The target was a virulence factor domain-containing protein from Rhodobacterales.

Target sequence: MAQITLVYWRDIPAQIIAGKGRRGVKKPLPERFEQAIDRAAMKIGAKDSDAYLAEWRKVAAGEEPGDDAEAAEAVLARILSDYDTARLRALIANDGWEPPSS

Starting nanobody binder, numbered sequentially along the chain: QGQLVESGGGLVQPGGSLRLSCADAGSIDDIIAEAWYRQAPGKERELVARITSSGTTLYADFVKGRFTISRDNAKSTLYLQMNSLKPEDTAMYYCARLDDLDVELGAYWGQGTRVTVSA

Structure prediction before any mutation:
């Protein structure tokens, strides 16, 4: 079992950490996630120049079977499935936040 | 945690070049993202460029290929190479970084280095 921590900017995921502390396996998400964060942050940057650095957060996401690397890969697969292009566009359009539930 | 120390600013003529550096006296093992911001007199601070831990870069539109952000992990140093400088690039330049601390994230800003572009 590996502890899972997710790194977000607002509600856009950016990185998976599997395992404890600085020795955990860190798995960055594909470039489209970073691009989504950048697009959302640039939209708000003229109004709040510090927002890019201020909106990052860690989220405890429970435990995942396997060693740290196996757990990171499993979580990555789930995030890629959950965050398709349409969801990322919606996040960008809503300034990095999840839109209200339908 | 470290302190960010910018250097490389100065007075330069239009068309000139400067290389800004941002050094951390402490460890940088857990960087999430690093950025250069600038604030011109009478204006809001604005993002110039950022680089992520994966090496992906983003530049503000006004850069137009003139600046290059880079990082040297062996030296724990962030750079901004600025070429073809214009008077409108005159500003206080700040480095900023977001570190992954053991329990939380930590955001750090430097004190800034001044760049003046004038004849």
């Amino acid at each position: 079992m590996a502890q899972i921590t997710l790194v977000y900017w607002r509600d856009i995921p950016a990185q998976i950490i599997a395992g404890k502390g600085r020795r955990g396996v860190k798995k960055p998400l594909p470039e489209r996630f970073e691009q989504a964060i950048d697009r959302a942050a640039m939209k708000i940057g003229a109004k709040d120049s510090d927002a890019y650095l201020a909106e990052w957060r860690k989220v405890a996401a429970g435990e995942e079977p396997g060693d740290d690397a196996e757990a990171a890969e499993a979580v990555l697969a789930r995030i890629l499935s959950d965050y398709d292009t349409a969801r990322l566009r919606a996040l960008i359009a809503n300034d990095g936040w999840e839109p209200p539930s339908s | 945690q470290g302190q960010l120390v910018e250097s490389g600013g100065g007075l330069v003529q239009p068309g000139g070049s400067l290389r800004l550096s941002c050094a951390d006296a402490g460890s940088i093992d857990d960087i999430i993202a690093e950025a250069w911001y600038r604030q011109a007199p009478g204006k809001e601070r604005e993002l110039v460029a950022r680089i992520t831990s994966s090496g992906t870069t983003l530049y503000a539109d006004f850069v137009k290929g003139r600046f290059t952000i880079s990082r040297d992990n062996a030296k724990s140093t962030l750079y901004l190479q600025m070429n073809s400088l214009k008077p409108e690039d005159t500003a206080m330049y700040y480095c900023a970084r977001l570190d992954d601390l053991d329990v939380e994230l930590g955001a750090y800003w430097g004190q800034g280095t001044r760049v003046t572009v004038s004849a």

All structures and binding effects described here were computed, not measured.

The first mutant carried Asp100Thr in CDR3, replacing an aspartate that formed salt bridges with target Lys26 and Lys58. With this mutation, binding was predicted to improve, and the mutant became the running best. Thr100 lay against target Ile17, and several other contacts shifted. This site may suit a small, partly nonpolar side chain better than a carboxylate, which is costly to strip of water.

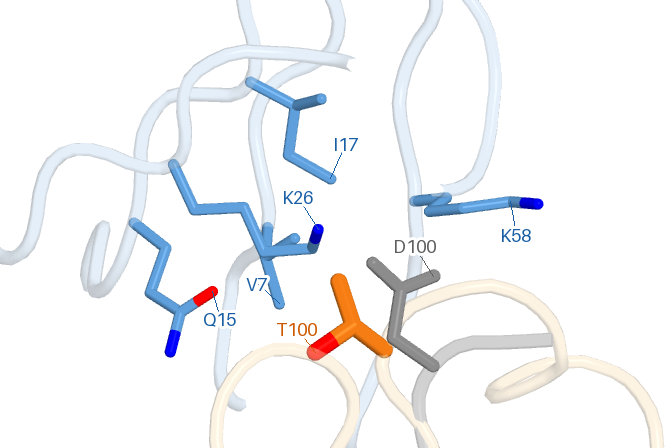
Asp100Thr, with the old side chain in gray, the new in orange, and target residues including Ile17, Lys26 and Lys58 in blue. Throughout, dashed lines are the polar contacts of just the one model drawn; only those that persist from model to model count as bonds in the text.

Ala33Leu enlarged a CDR1 residue that rested on target Tyr52. The predicted consequence for complex formation was a gain, and the mutation was kept. Leu33 reached target Leu53 and Trp56 as well as Tyr52, probably covering this hydrophobic patch more fully than a methyl group could.

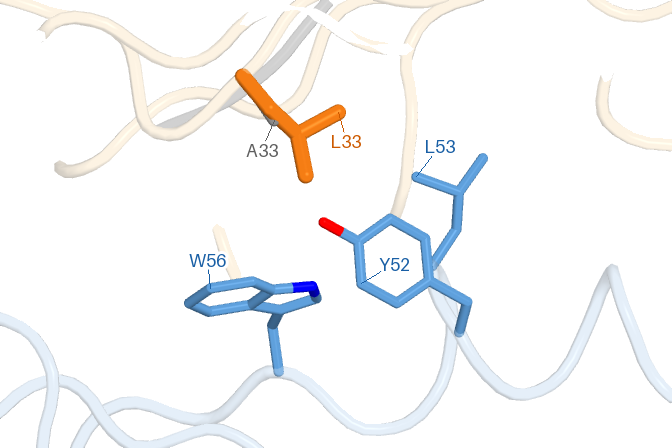
Ala33Leu beside target Tyr52, Leu53 and Trp56.

Thr56Tyr and Leu105Val altered a CDR2 threonine hydrogen-bonded to target Glu34 and a CDR3 leucine that by then had no stable contact. Once both were present, modelled affinity was about the same, and neither was kept. Tyr56 lay against target Glu31 and Glu34 without the hydrogen bond, Val105 found no steady partner, and binder Ser53 bonded to target Gln15. Gains and losses may have cancelled.

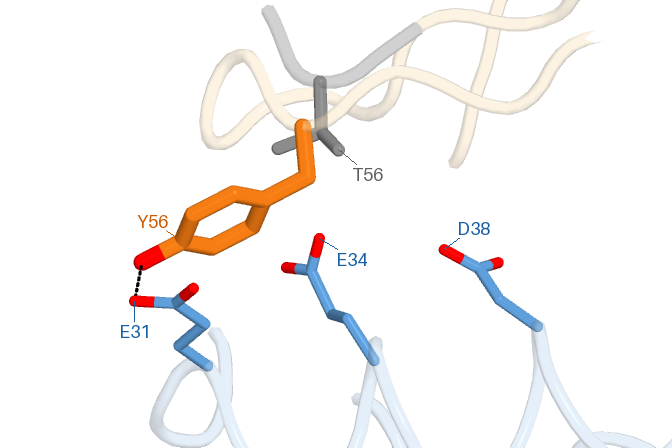
Thr56Tyr with target Glu31, Glu34 and Asp38.

The next mutant combined Glu104Lys, Leu105Val and Ala107Val in CDR3. Glu104 had formed a salt bridge with target Lys58, Leu105 was unengaged, and Ala107 touched target Leu53. Predicted affinity was classed as improved, and all three were carried forward. Lys104 only grazed target Lys58, but Val105 settled against target Trp56, Arg57 and Lys58, while Val107 stayed on Leu53. Backbone hydrogen bonds to target Lys58 now came from binder Thr100 and Asp102 instead of Leu101. The loop may have seated better, although no single mutation could be credited.

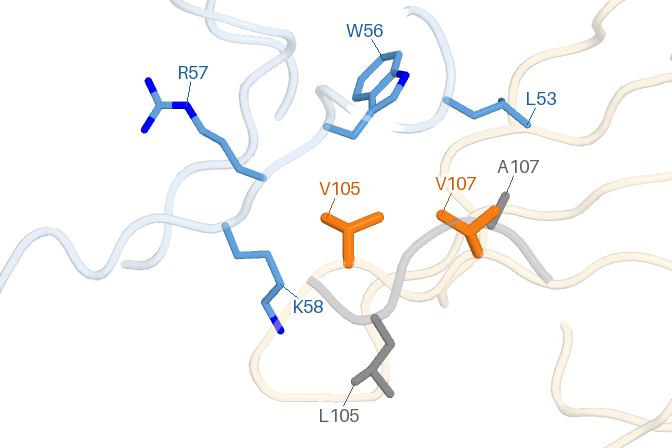
Leu105Val and Ala107Val near target Leu53, Trp56, Arg57 and Lys58, with the old binder overlaid on the new pose.

Leu58Arg and Asp102Glu replaced a CDR2 leucine lying on target Asp38 and Met42 and an aspartate with a backbone hydrogen bond to target Lys58. With the pair introduced, binding was expected to weaken, and the running best stood. Glu102 kept the backbone bond. Binder Arg58 paired with target Asp38 but left Met42 and approached the positive target Lys47. Repulsion and lost nonpolar contact plausibly outweighed the new salt bridge.

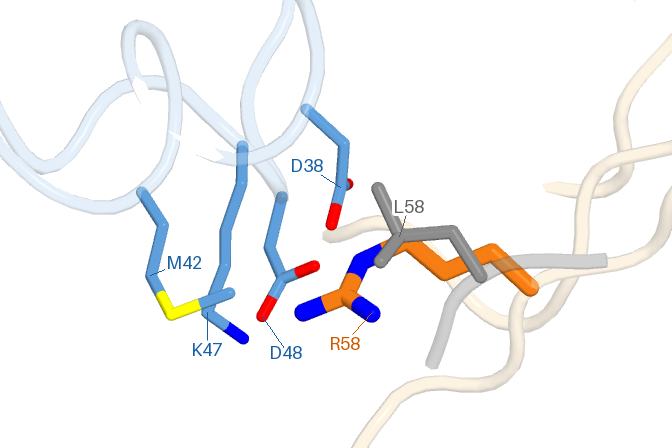
Leu58Arg among target Asp38, Met42, Lys47 and Asp48.

Ile32Val, Arg50Tyr and Thr52Ala came together. Ile32 in CDR1 had touched target Trp56. In CDR2, Arg50 had formed salt bridges with target Glu34 and Asp38 and a hydrogen bond with target Tyr52, while Thr52 bonded to Glu34. The computed consequence was a large loss, and the mutant was dropped. No reliable bound arrangement emerged, so lost pairing with the target's acidic helix was only a possible cause.

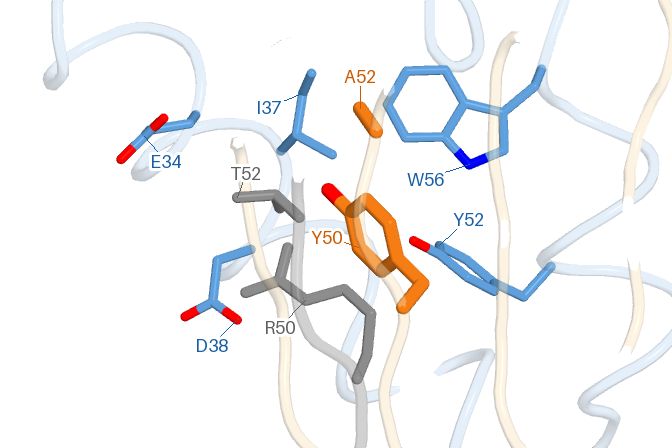
Arg50Tyr and Thr52Ala with target Glu34, Asp38 and Tyr52.

Arg50Asn and Leu58Lys changed the same arginine and the leucine on target Asp38 and Met42. Once they were in the sequence, predicted affinity was far lower, and both were discarded. Asn50 scarcely reached target Tyr52, while binder Lys58 formed a salt bridge with target Asp38 but missed Met42. Relocating the positive charge apparently could not replace the original contacts.

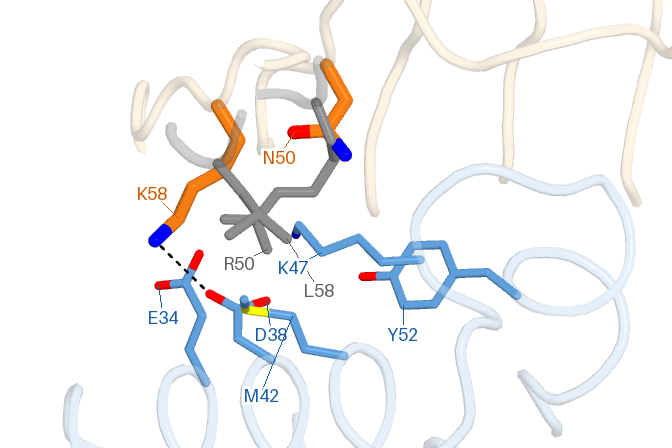
Arg50Asn and Leu58Lys near target Glu34, Asp38, Met42 and Tyr52.

Ser27Gly and Thr100Glu replaced a CDR1 serine that brushed target Arg22 and the threonine contacting target Ile17 and Lys58. Modelled affinity was severely compromised, and neither was retained. Gly27 had no stable contact, whereas Glu100 still touched both partners and exchanged a backbone hydrogen bond to Lys58 for a salt bridge. These contacts did not readily explain the loss; partial burial of a charge or a looser CDR1 might have contributed.

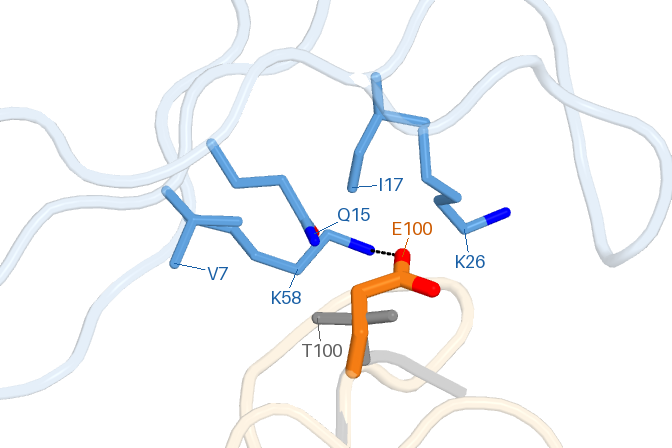
Thr100Glu beside target Ile17, Lys26 and Lys58.

Thr100Ser, Val103Glu and Lys104Pro changed that threonine again, along with two CDR3 residues that only skimmed target Lys58. With these introduced, binding was predicted to weaken, leaving the running best in place. Ser100 kept the backbone bond but lost target Ile17, Glu103 paired with target Lys58, and Pro104 made no lasting contact. The missing threonine methyl or proline's constraint on the loop could have been responsible.

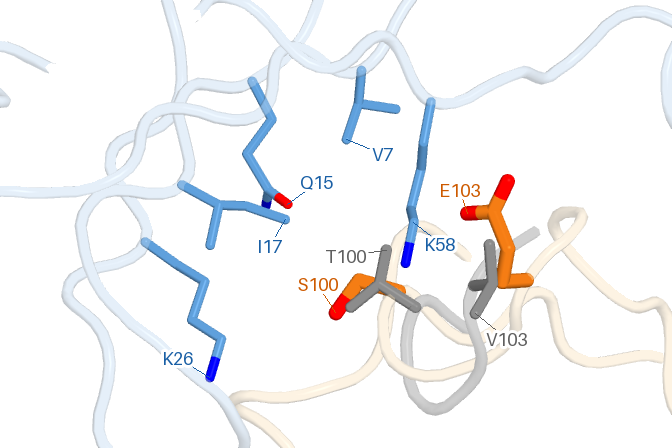
Thr100Ser and Val103Glu with target Ile17, Lys26 and Lys58.

Ser54Thr and Asp102Gly altered a CDR2 serine in marginal contact with target Glu34 and the aspartate with a backbone bond to target Lys58. The predicted effect on complex formation was a gain, making this the running best. Thr54 rested on target Pro28, binder Thr52 regained packing against Glu34, and Gly102 preserved the backbone bond. The added methyl may have helped, but its effect was not separated from that of the glycine.

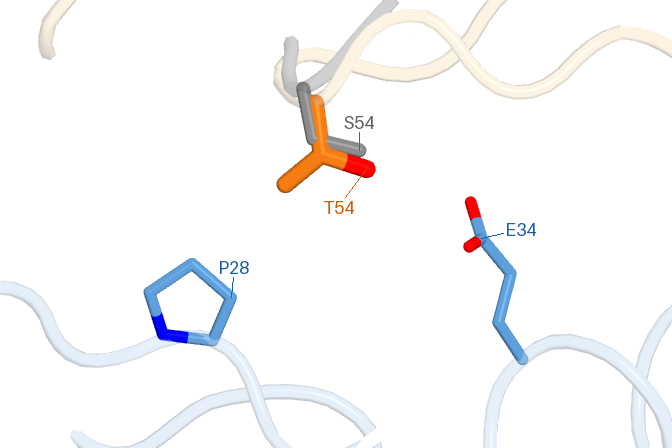
Ser54Thr near target Pro28 and Glu34.

Val103Pro replaced a valine that hardly met target Lys58. Once proline was in place, expected affinity was essentially unchanged, and the mutation was not adopted. Pro103 was equally peripheral, suggesting that this side chain contributed little.

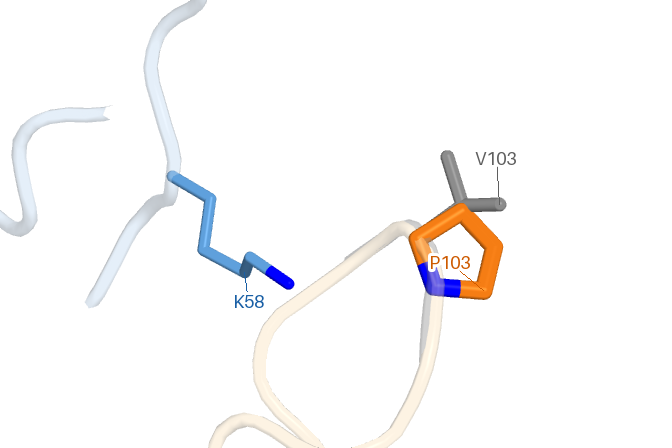
Val103Pro beside target Lys58.

Thr52Tyr enlarged the threonine that touched and hydrogen-bonded to target Glu34. Predicted affinity was compromised, so threonine stayed. The new tyrosine contacted target Glu34, Asp38 and Trp56 and bonded to target Asp38 and Tyr52, but lost the Glu34 hydrogen bond. The broader contact apparently did not repay losing that bond or accommodating a bulky ring.

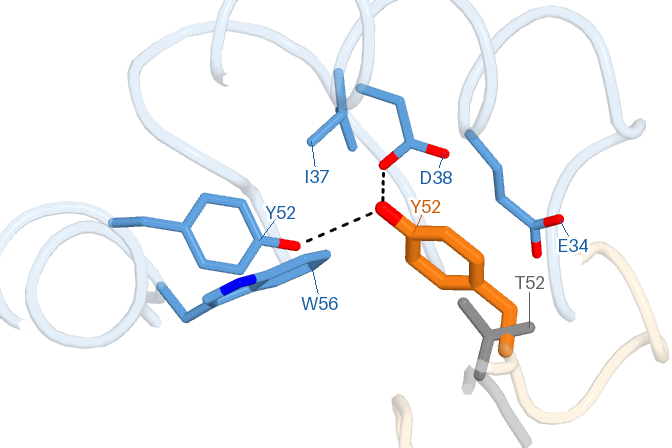
Thr52Tyr among target Glu34, Asp38, Tyr52 and Trp56.

Thr56Ala and Val105Ala trimmed another threonine bonded to target Glu34 and the valine on target Trp56, Arg57 and Lys58. With both introduced, binding was predicted to weaken greatly, and the mutant was set aside. Ala56 barely reached Glu34, Ala105 lost target Trp56, and binder Leu98 came off target Leu53. Both polar and hydrophobic losses may have mattered.

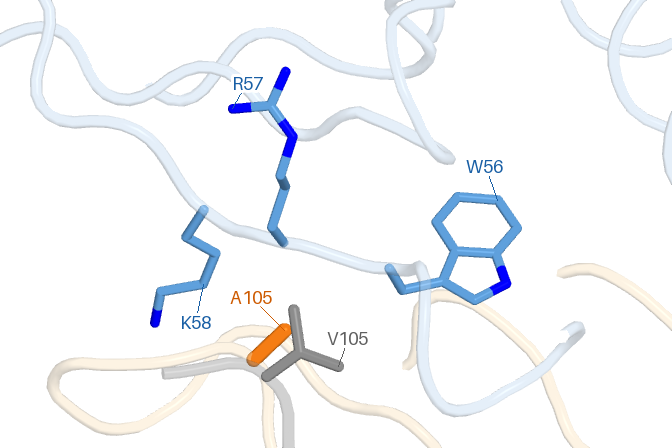
Val105Ala with target Trp56, Arg57 and Lys58.

Thr100Asp and Gly102Trp changed two residues with backbone bonds to target Lys58, the threonine also touching target Ile17. The modelled consequence was a large loss, and neither was kept. Asp100 recovered its salt bridges to target Lys26 and Lys58 but gave up Ile17 and its backbone bond, while Trp102 reached target Lys20 and Gly21. This fitted a preference for threonine over acids at binder position 100, although tryptophan's bulk could also have hurt.

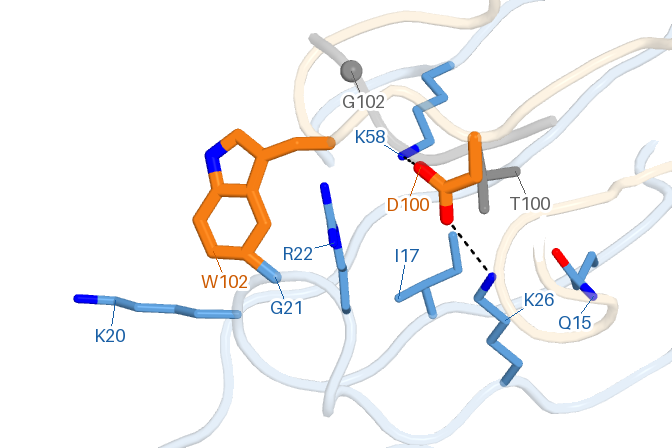
Thr100Asp and Gly102Trp near target Ile17, Lys20, Gly21, Lys26 and Lys58.

Leu98Tyr replaced a CDR3 leucine nestled against target Leu53 and Trp56. Once it was in the sequence, computed affinity was far lower, and leucine was retained. The complex could not be modelled with confidence, but a larger, rigid ring bearing a hydroxyl may have fitted this hydrophobic site poorly.

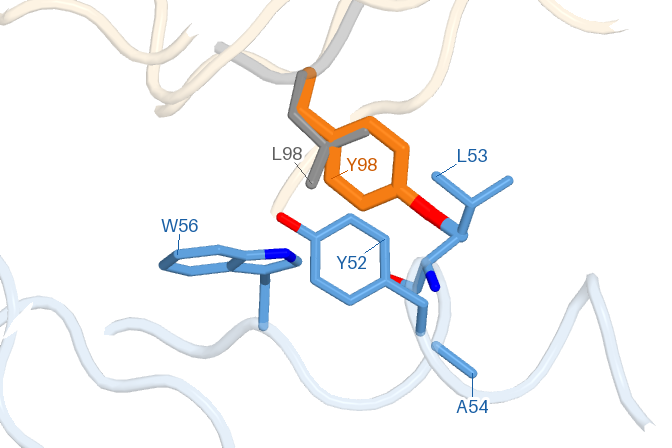
Leu98Tyr beside target Tyr52, Leu53 and Trp56.

Thr52Ser and Leu58Val made two side chains smaller, one bonded to target Glu34 and the other lying on target Asp38 and Met42. Predicted affinity was classed as compromised, and the running best held. Ser52 only grazed Glu34, and Val58 lost Met42 and barely met target Asp38 and Lys47. Both probably lacked the bulk to stay well seated.

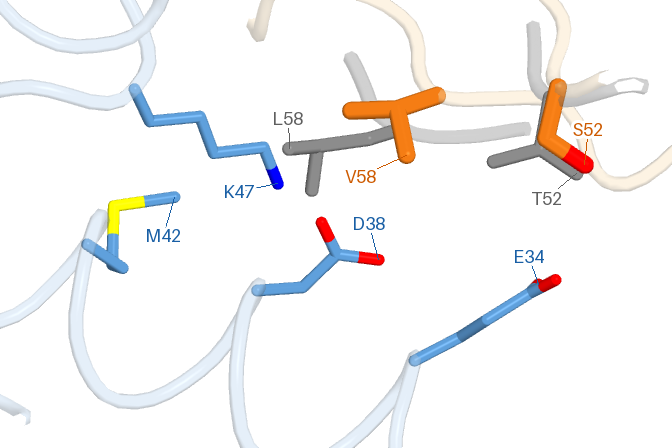
Thr52Ser and Leu58Val with target Glu34, Asp38, Met42 and Lys47.

Arg50Tyr and Thr52His replaced the arginine engaging target Asp38 and Tyr52 and the threonine bonded to target Glu34. With this pair, binding was expected to weaken, and neither was carried forward. Both new residues hydrogen-bonded to Asp38, but the salt bridge and the threonine's bond to Glu34 were gone. Neutral donors may have been poor substitutes for a positive charge here.

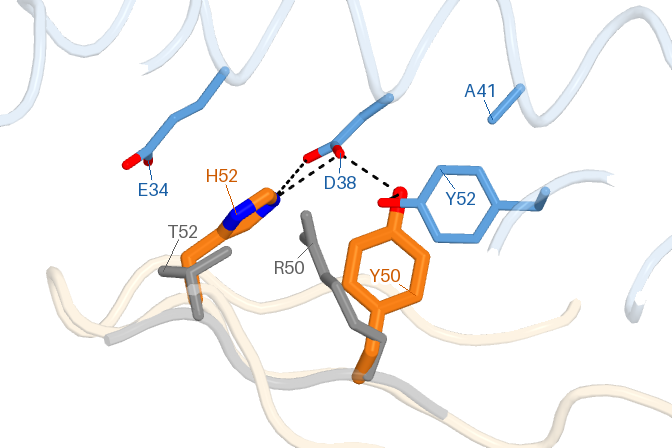
Arg50Tyr and Thr52His near target Glu34, Asp38 and Tyr52.

Arg50Lys changed only that arginine, the partner of target Asp38 and Tyr52. It made no appreciable difference to predicted complex formation, and arginine stayed. Lys50 kept the Asp38 salt bridge and the packing against target Tyr52, though not the hydrogen bond. Charge and reach therefore seemed more important than the guanidinium group itself.

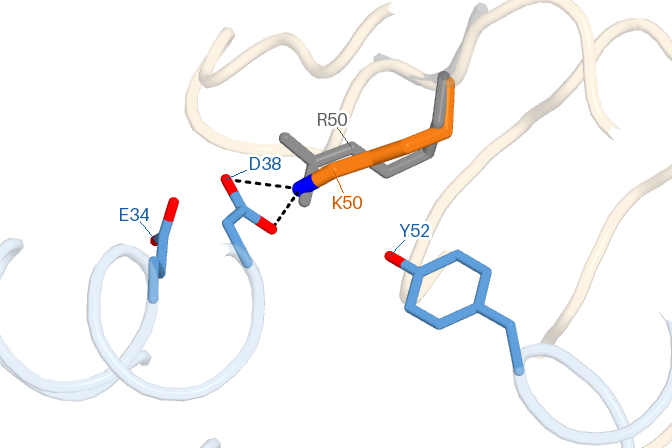
Arg50Lys beside target Glu34, Asp38 and Tyr52.

The best design overall carried Ala33Leu, Ser54Thr, Asp100Thr, Asp102Gly, Glu104Lys, Leu105Val and Ala107Val. It was predicted to bind far better than the starting nanobody, with moderate confidence in the modelled interface.

Final sequence: QGQLVESGGGLVQPGGSLRLSCADAGSIDDIILEAWYRQAPGKERELVARITSTGTTLYADFVKGRFTISRDNAKSTLYLQMNSLKPEDTAMYYCARLDTLGVKVGVYWGQGTRVTVSA

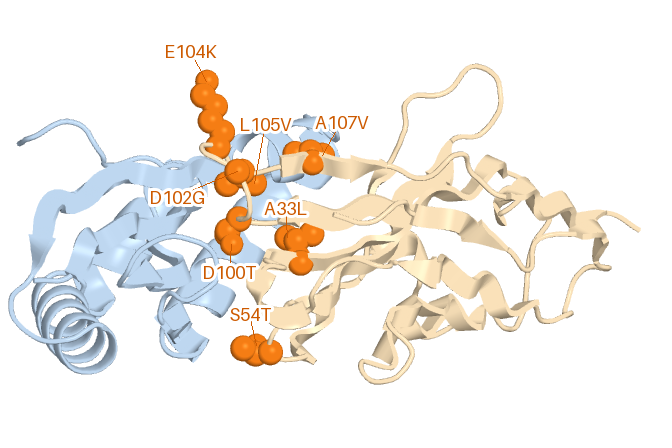
The final complex, with the target in pale blue, the binder in pale orange and side chains that differ from the start as orange spheres.

Overall, the predictions favored aliphatic side chains at binder positions 32, 33, 98 and 105, covering target Tyr52, Leu53 and Trp56. Along the acidic helix, they favored a long, positive side chain at binder position 50 for target Asp38, threonines at 52 and 56 for target Glu34, and leucine at 58 for target Met42. Binder position 100 was best served by threonine against target Ile17, with CDR3 backbone bonds holding target Lys58. The predictions argued against tyrosine at binder positions 52 and 98 and against acids at 100. On the less direct evidence of combined mutations, they also disfavored removing the charge at 50, shortening or charging 58, and trimming 56 and 105 to alanine. An added salt bridge was not a reliable route to better predicted binding.